# Redesigning a Minibinder Against a Family I36 Peptidase Inhibitor Protein

The target is a peptidase inhibitor family I36 protein from Streptomyces.

Target sequence (possibly one domain of the full protein): MTVSMALAAVLTGSAPVQAARPDLSFSGSDCPAQSLCLFRDPHFTGGGIAVKAGAEIADLGYYGFNDQMSSWSNDSGVVCIWWVHGLRQGDYHDMRRGYRVNVLPNEDNTASAVACYI

Starting minibinder, the first template: QSLREKFYNAFKEPAKKMLAAKNVTAKDIKQTAVYYAEYLLGSKAEEVVEEIEEMDPEDFKEEMKKFVQ

Folding the sequences together gives this model.
């Protein structure tokens, strides 16, 4: 392994945090309260990732969820945004407070970043 | 082709799938319809969105049942 200390901390070193964050994951349709939930399958199913108000996930790939969102629900209390590229790059989409939606067919399995704003 | 026609043609298959799904309420179908209208029609969506938003969710669901047959 030839990665530098700085690169390892950013690119390789914090794998346990990204891979083992069960506090963000949920199964089936069990979206935690007061959360934005990204669902793997349409119709608010398939399990996924929960995000709280004020939180950001710059790269859903850190949680094994890159390009997997098919539906979402937003009970976080704030507006959230998702992007088609990591680091909040590319086309973005508003996630209205209190909404649950199935994404458009061309949006299916394209989400790479998400942020919820206070 | 009218904006309403453009929207409903695009929404037909998603509506059919949502009507068949167990975990999707009438409110969810209506909210997804608003989302589709806004992103498909952009700045021209206002009239279609207002029409959808003013419908009771169960009435909207019934209209979608008729539409998709």
């Amino acid at each position: 392994m030839t990665v530098s200390m700085a690169l390892a901390a950013v690119l390789t070193g914090s794998a346990p945090v990204q891979a083992a964050r069960p506090d963000l994951s949920f199964s089936g349709s069990d979206c935690p309260a007061q959360s934005l939930c990204l669902f793997r399958d349409p119709h608010f199913t398939g399990g996924g990732i929960a995000v709280k108000a004020g939180a950001e996930i710059a790269d859903l790939g850190y949680y094994g969820f890159n390009d997997q969102m098919s539906s979402w629900s937003n009970d976080s209390g704030v507006v959230c945004i998702w992007w088609v590229h990591g680091l909040r790059q590319g086309d973005y989409h508003d996630m209205r407070r209190g909404y649950r939606v199935n994404v458009l067919p061309n949006e299916d399995n394209t989400a790479s970043a998400v942020a919820c704003y206070i | 082709q009218s904006l309403r026609e453009k929207f409903y043609n695009a929404f037909k298959e998603p509506a059919k799938k949502m009507l068949a799904a167990k975990n999707v309420t009438a409110k969810d179908i209506k909210q997804t319809a608003v989302y589709y209208a806004e992103y498909l029609l952009g700045s021209k969506a206002e009239e279609v969105v207002e029409e959808i938003e003013e419908m009771d969710p169960e009435d909207f669901k019934e209209e979608m049942k008729k539409f998709v047959q």

Every structure and every binding effect described here was inferred by computation; none was observed in an experiment.

## Round 1: M18K and Q31L

Two substitutions were made together. M18, in the binder's first helix, only grazed the target's H43 and N102. Q31, in the second helix, lay against the target's Y99, and its side chain hydrogen-bonded to the backbone of G98 and R100.

When M18K and Q31L were introduced into the template, predicted binding to the target declined, so the template stayed as it was. The model did not place this variant reliably, so its new contacts cannot be described. Leucine cannot form hydrogen bonds through its side chain, which may have contributed, but the pair was not separated.

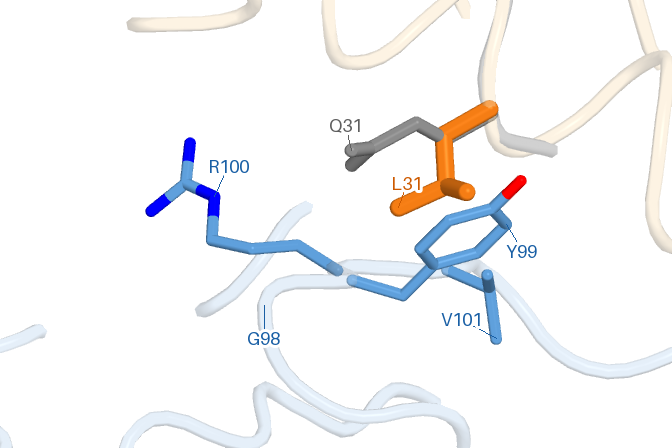
Close-up of Q31L laid onto the earlier design's pose, with the old side chain in gray, the new one in orange and the target's G98, Y99, R100 and V101 in blue. Throughout, dashed lines are the polar contacts of just the one model drawn; the text counts only contacts that most of the models share.

## Round 2: E38Y

E38 sits in the binder's second helix, where it formed a salt bridge with the target's R96. The substitution put a tyrosine there.

Computed for E38Y: weaker binding to the target. The template was kept. No dependable placement emerged for the tyrosine. The likely cost was the negative charge, since tyrosine is neutral and cannot form a salt bridge with arginine.

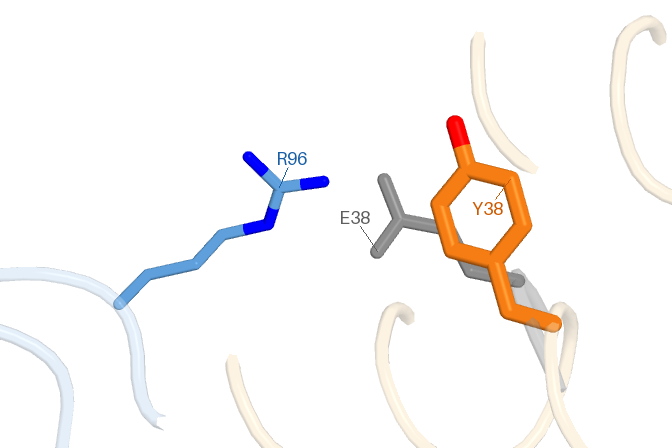
Close-up of E38Y beside the target's R96.

## Round 3: V24T

V24 lies in the loop between the binder's first and second helices, and it rested against the target's H43. Threonine is similar in size but carries a hydroxyl group.

Seemingly, the V24T variant's affinity for the target was lower than the template's, and the substitution was not carried forward. The modelled pose was too uncertain to show what threonine touched. One plausible reading is that a contact made by a purely nonpolar side chain was weakened by a more polar one.

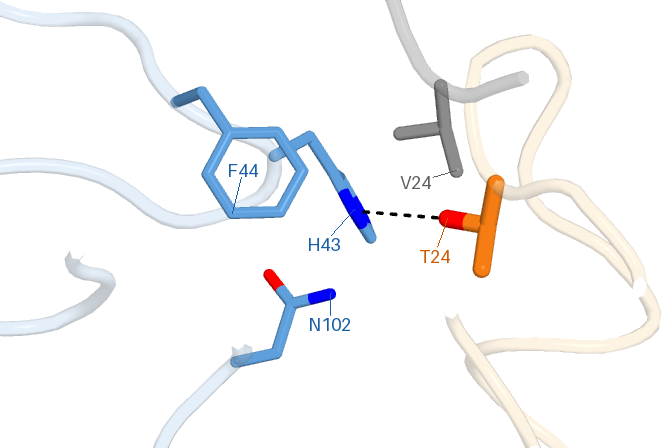
Close-up of V24T, with the target's H43, F44 and N102.

## Round 4: D28Y

D28, in the binder's second helix, packed against the target's F44 and formed a salt bridge with its R100. The substitution exchanged this small acid for a large aromatic residue.

The D28Y variant was expected to show weaker binding than the template, which therefore remained in place. Its contacts could not be read with any confidence. Losing the negative charge opposite R100 is the simplest explanation.

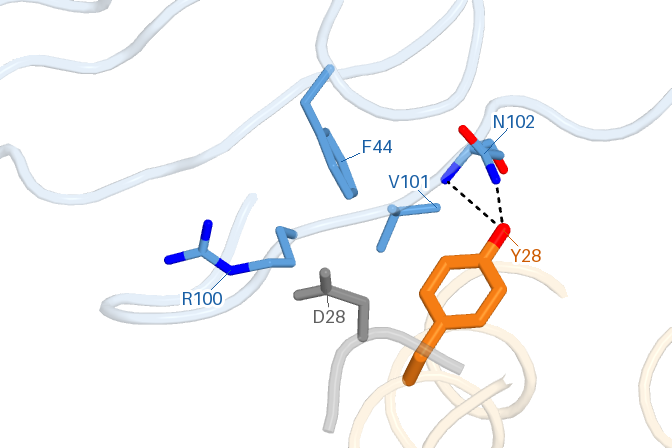
Close-up of D28Y, with the target's F44, R100, V101 and N102.

## Round 5: K17E and E38Y

E38Y returned, this time with K17E. K17, in the binder's first helix, made only slight contact with the target's H43, while E38 still held its salt bridge with R96.

For the K17E and E38Y variant, the prediction was a loss of affinity, and the template was unchanged. Again there was no trustworthy pose. The lost salt bridge at position 38 may account for the decline, as E38Y had also scored poorly alone; what K17E added cannot be told.

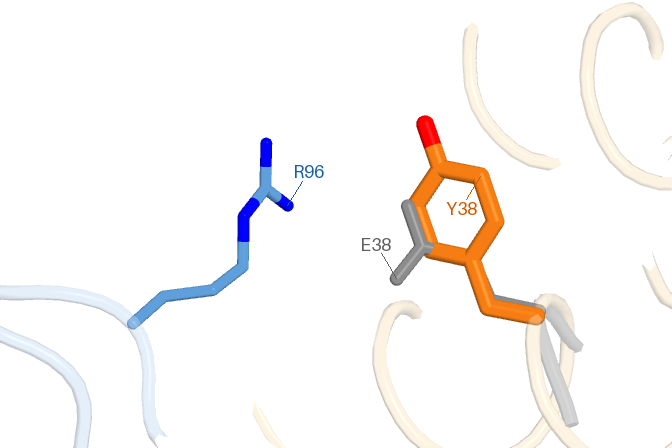
Close-up of E38Y, from the variant that also carries K17E, beside the target's R96.

## Round 6: K17Y

Here position 17 changed alone. The template's lysine barely met the target's H43, and tyrosine offered an aromatic ring in its place.

When K17Y was introduced into the template, predicted binding to the target declined, and the lysine was retained. The variant's position on the target was left unresolved. Because the original lysine contributed so little visible contact, the contacts do not explain this result.

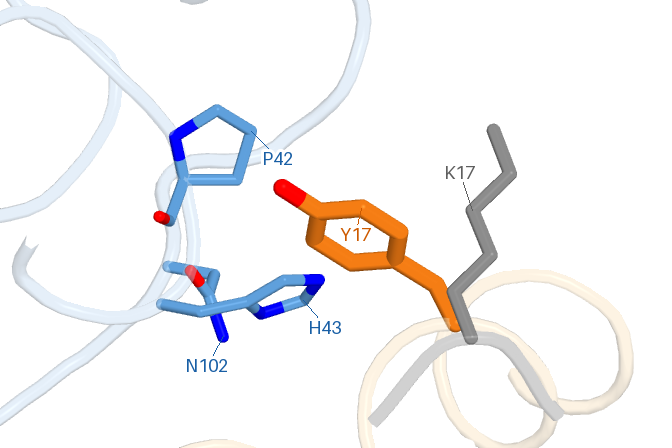
Close-up of K17Y laid onto the earlier design's pose, with the target's P42, H43 and N102.

## Round 7: K17R and Y35I

K17R kept the positive charge at a position with little contact. Y35I altered a busier one: Y35, in the binder's second helix, packed against the target's W72, V101 and E107 and also hydrogen-bonded to E107.

Computed for K17R with Y35I: weaker binding to the target. Neither substitution was kept. The model gave no firm arrangement for the pair. Isoleucine has neither an aromatic ring nor a hydroxyl, which may have mattered, although the two changes were not tested apart.

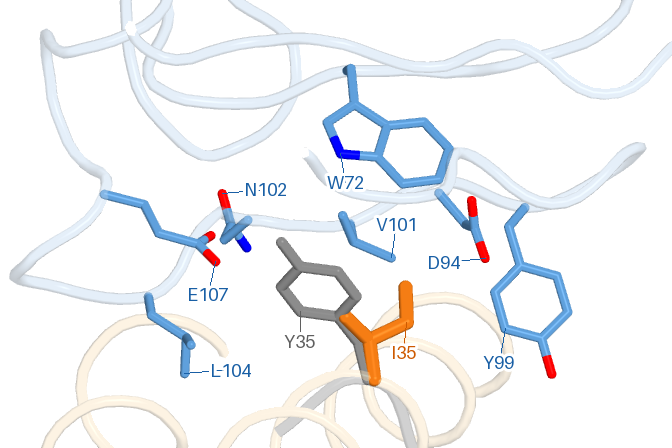
Close-up of Y35I laid onto the earlier design's pose, with the target's W72, D94, Y99, V101, N102, L104 and E107.

## Round 8: D28M

Position 28 was revisited with methionine, which is flexible and nonpolar. The template's D28 still packed against the target's F44 and paired with the positive charge of R100.

Seemingly, the D28M variant's affinity for the target was lower than the template's, so the aspartate stayed. No reliable contacts could be assigned to the methionine. Like tyrosine before it, methionine lacks the negative charge needed to pair with R100, which is the likely shortcoming.

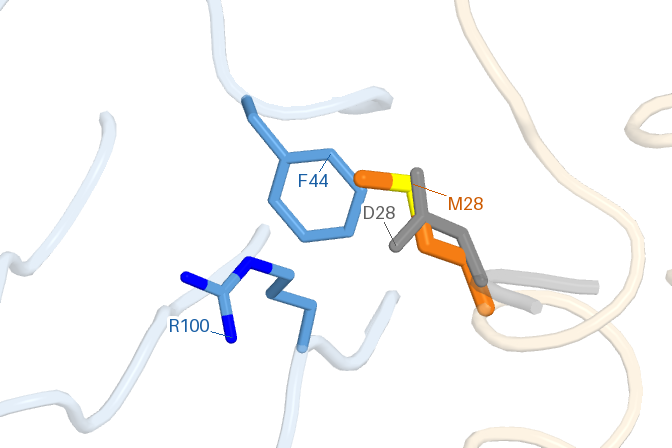
Close-up of D28M, with the target's F44 and R100.

## Round 9: Y35L

This substitution tested position 35 without a partner. The tyrosine being replaced packed against the target's W72, V101 and E107 and hydrogen-bonded to E107.

The Y35L variant was expected to show weaker binding than the template, and Y35 was retained. The predicted complex was too uncertain to yield new contacts. Leucine is nonpolar, so it probably could not replace the hydrogen bond to E107.

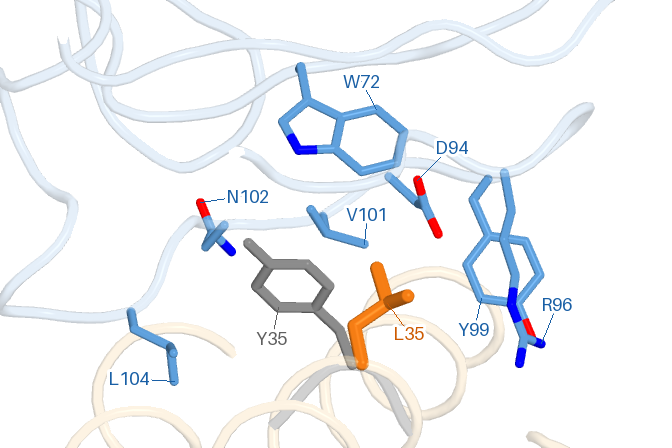
Close-up of Y35L laid onto the earlier design's pose, with the target's W72, D94, R96, Y99, V101, N102 and L104.

## Round 10: K17N and Y39W

K17N affected the slight contact with the target's H43. Y39W replaced one aromatic residue with a larger one near the end of the binder's second helix, where Y39 packed against H93 and L104 and its side chain hydrogen-bonded to the backbone of D94.

For the K17N and Y39W variant, the prediction was a loss of affinity, and the template stood. No settled pose was available. Tryptophan's greater bulk may have fitted poorly, but neither change can be blamed individually.

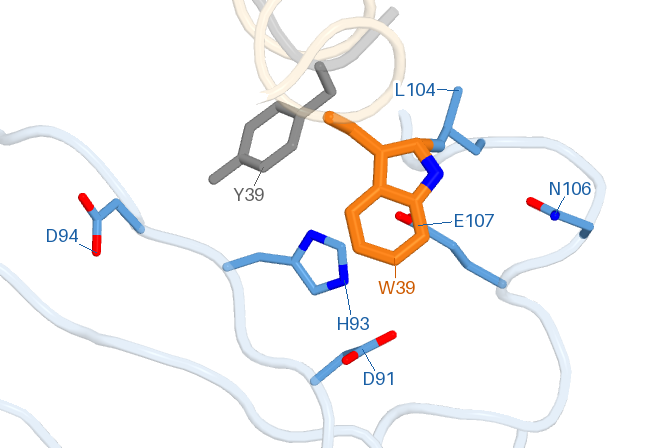
Close-up of Y39W, with the target's D91, H93, D94, L104, N106 and E107.

## Round 11: Y35N

Asparagine gave position 35 a polar side chain, but a much smaller one than tyrosine. At stake were the packing against the target's W72, V101 and E107 and the hydrogen bond to E107.

When Y35N was introduced into the template, predicted binding to the target declined, and the tyrosine was kept once more. The variant could not be placed convincingly. Asparagine can hydrogen-bond but has no aromatic ring, so lost packing is a reasonable inference.

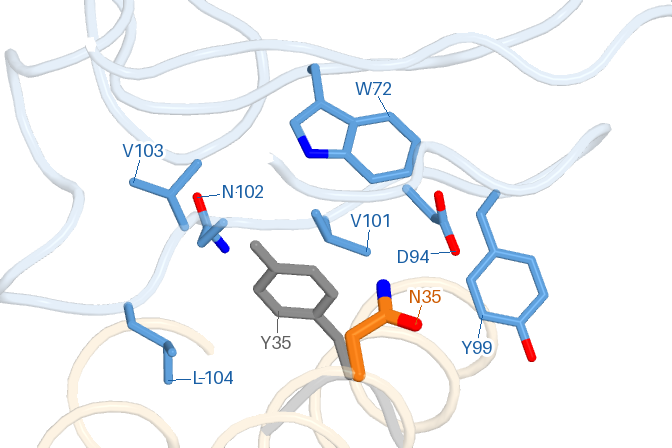
Close-up of Y35N laid onto the earlier design's pose, with the target's W72, D94, Y99, V101, N102, V103 and L104.

## Round 12: T32Q

T32 sits in the binder's second helix, and its side chain hydrogen-bonded to the backbone of the target's N102. Glutamine is also polar and uncharged, but longer.

Computed for T32Q: tighter binding to the target. The substitution was carried forward into a new template. Q32 kept the hydrogen bond to the N102 backbone and also packed against V101 and N102. Elsewhere, Q31 lost its hydrogen bond to the G98 backbone and E53 its salt bridge with R96. The longer side chain's added packing probably outweighed those losses.

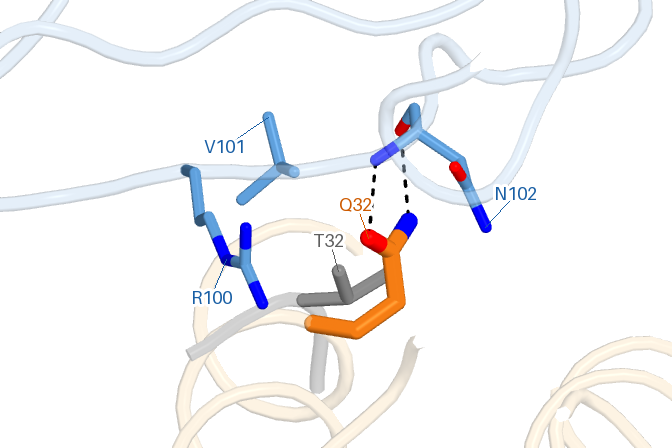
Close-up of T32Q, with the target's R100, V101 and N102.

## Round 13: A21Y

A21, in the loop after the binder's first helix, rested against the target's H43. The substitution replaced this very small residue with a large aromatic one.

Seemingly, the A21Y variant's affinity for the target was lower than that of the template, which kept its alanine. Y21 still packed against H43, and E53 regained a salt bridge with R96. However, N23 lost its backbone hydrogen bond to R100, V24 its contact with H43 and D28 its packing against F44. The added bulk may have disturbed these neighbors.

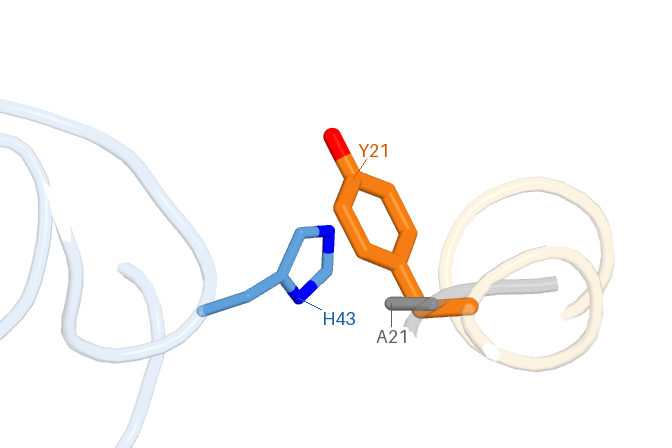
Close-up of A21Y beside the target's H43.

## Round 14: Y39K

In the current template, Y39 packed against the target's H93 and L104. Lysine exchanged the aromatic ring for a long, positively charged side chain.

The Y39K variant was expected to show stronger binding than the template, and it became the next one. K39 still packed against L104, hydrogen-bonded to H93 and formed a salt bridge with E107. The new pairing of opposite charges is the likely source of the gain.

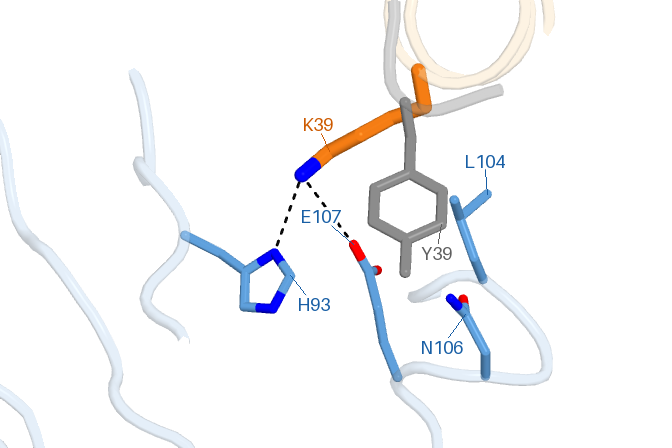
Close-up of Y39K, with the target's H93, L104, N106 and E107.

## Round 15: K6R and K39T

K6, in the binder's first helix, had no lasting contact with the target. K39, by contrast, packed against L104, hydrogen-bonded to H93 and formed a salt bridge with E107.

For the K6R and K39T variant, the prediction was a loss of affinity, so K6 and K39 both remained. R6 was as remote from the target as K6 had been, while T39 retained only the packing against L104. Threonine's lack of charge probably mattered most, though the pair was not split.

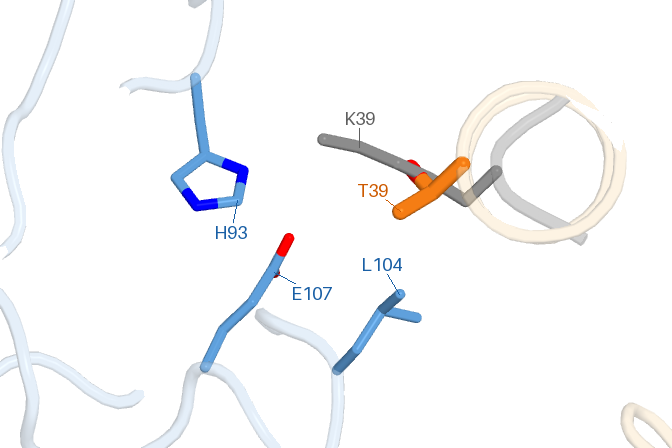
Close-up of K39T, with the target's H93, L104 and E107.

## Round 16: E38Y

E38Y was now tried in a changed setting. In this template, E38 touched the target's R96 only lightly, without the salt bridge seen in the starting design.

When E38Y was introduced into the template, predicted binding to the target held about steady, and E38 was kept. Y38 also made only light contact with R96. With little interaction there to lose, a small effect is unsurprising.

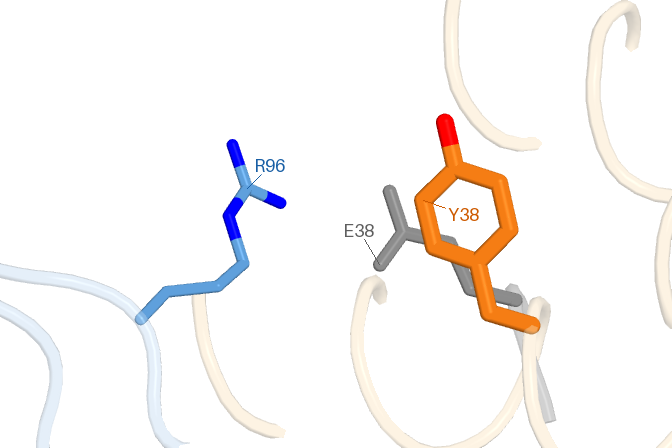
Close-up of E38Y, in the design carrying Q32 and K39, beside the target's R96.

## Round 17: Q32K and V34A

Q32 packed against the target's V101 and N102, and its side chain hydrogen-bonded to the N102 backbone. V34, also in the binder's second helix, touched Y99 only slightly. Lysine brought a charge to the first position, and alanine a smaller side chain to the second.

Computed for Q32K with V34A: far weaker binding to the target. The template was left alone. No credible pose remained from which to read contacts. Disruption at Q32 is a plausible cause, given its richer contacts, but the shares of the two changes are unknown.

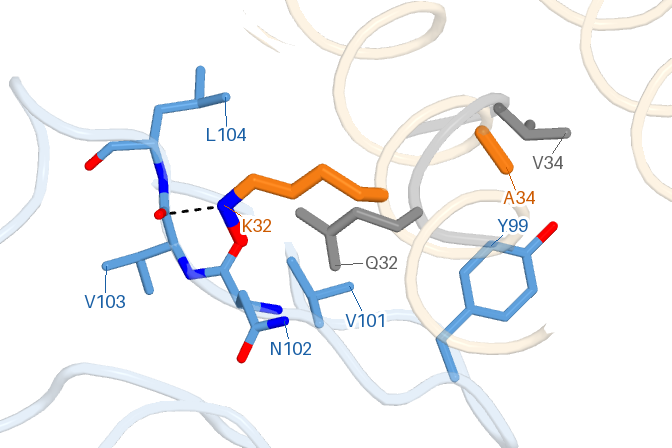
Close-up of Q32K and V34A, with the target's Y99, V101, N102, V103 and L104.

## Round 18: K17N and Y36T

K17N reappeared, now with Y36T. K17 still grazed the target's H43, and Y36, in the binder's second helix, packed against L104. Threonine is much smaller than tyrosine.

Seemingly, the affinity of the K17N and Y36T variant for the target was higher than the template's, and both substitutions were carried forward. N17 made the same slight contact with H43, and T36 still packed against L104. These nearly unchanged contacts do not explain the gain, nor show which substitution produced it.

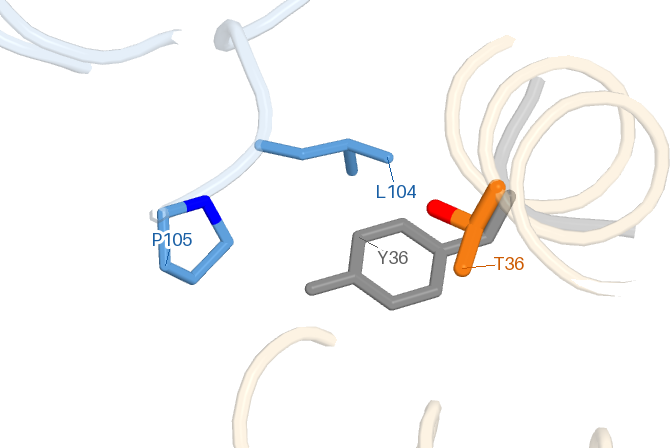
Close-up of Y36T, with the target's L104 and P105.

## Round 19: E53S

E53, in the binder's third helix, now made only a faint contact with the target's Y99. Serine is smaller and uncharged.

The E53S variant was expected to show binding about on par with the template, so E53 was kept. S53 had no lasting contact with the target. So little was lost that a near-neutral result is understandable.

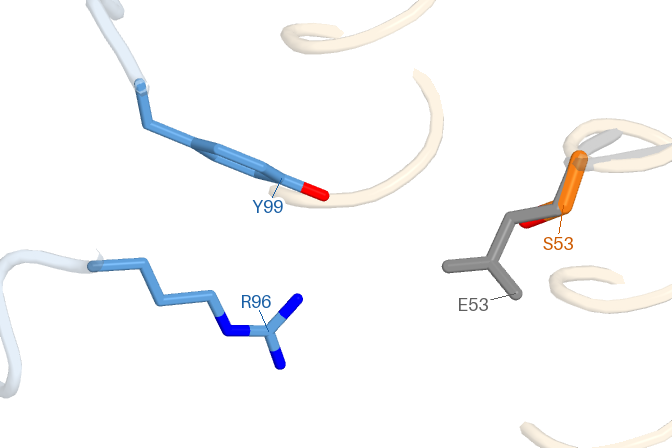
Close-up of E53S, with the target's R96 and Y99.

## The Final Design

The last template was the overall best, and its predicted binding was far stronger than the starting design's. It carries K17N, T32Q, Y36T and Y39K.

Final sequence: QSLREKFYNAFKEPAKNMLAAKNVTAKDIKQQAVYTAEKLLGSKAEEVVEEIEEMDPEDFKEEMKKFVQ

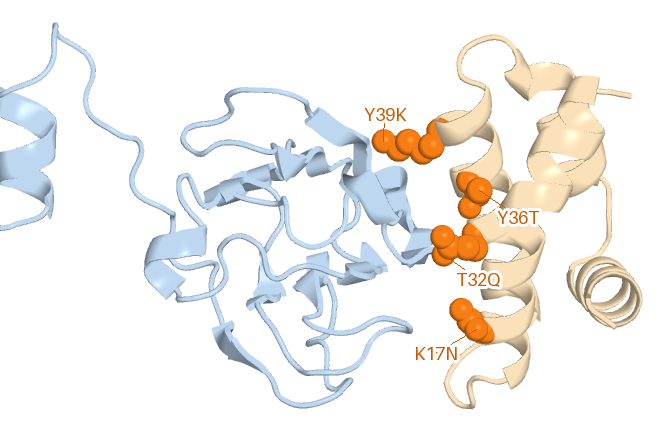
The whole final complex, with the target in pale blue, the binder in pale orange and the side chains that differ from the start shown as orange spheres.

## What This Target Wants from a Binder

The predictions favor a second helix whose side chains match a mixed surface on the target. Position 28 should be acidic: aspartate pairs with R100, and neither tyrosine nor methionine served as well. Position 35 favors tyrosine, which combines an aromatic ring with a hydrogen bond to E107; leucine and asparagine fell short alone, as did isoleucine alongside K17R.

Position 32 favors a long, uncharged polar side chain. Glutamine reaches V101 and N102 and outperformed threonine, whereas lysine was tested only with V34A, in a variant that fared far worse. Position 39 favors lysine, which pairs with E107 and improved on tyrosine. Tryptophan and threonine there appeared only in weaker double variants.

Glutamate remains a sensible choice at position 38, where it again forms a salt bridge with R96 in the final model, though tyrosine made little difference once that contact had loosened. Glutamine at position 31 lies against Y99 and hydrogen-bonds to the R100 backbone, but its importance was never isolated.

In the loop, small or nonpolar residues suit the surface around H43: alanine at 21 and valine at 24 were both preferred to their replacements. N23, never varied, hydrogen-bonds to H43 and R100. Threonine at 36 is compatible with L104, but its benefit cannot be separated from that of K17N. Position 17 itself remains poorly explained, since tyrosine weakened predicted binding despite the lysine's slight contact.

The main things to avoid are bulk at position 21, loss of the acid at position 28 and loss of the tyrosine at position 35. The broader lesson is that a substitution's value depends on its setting: the same E38Y change was unfavorable when a salt bridge was present and nearly neutral when it was not.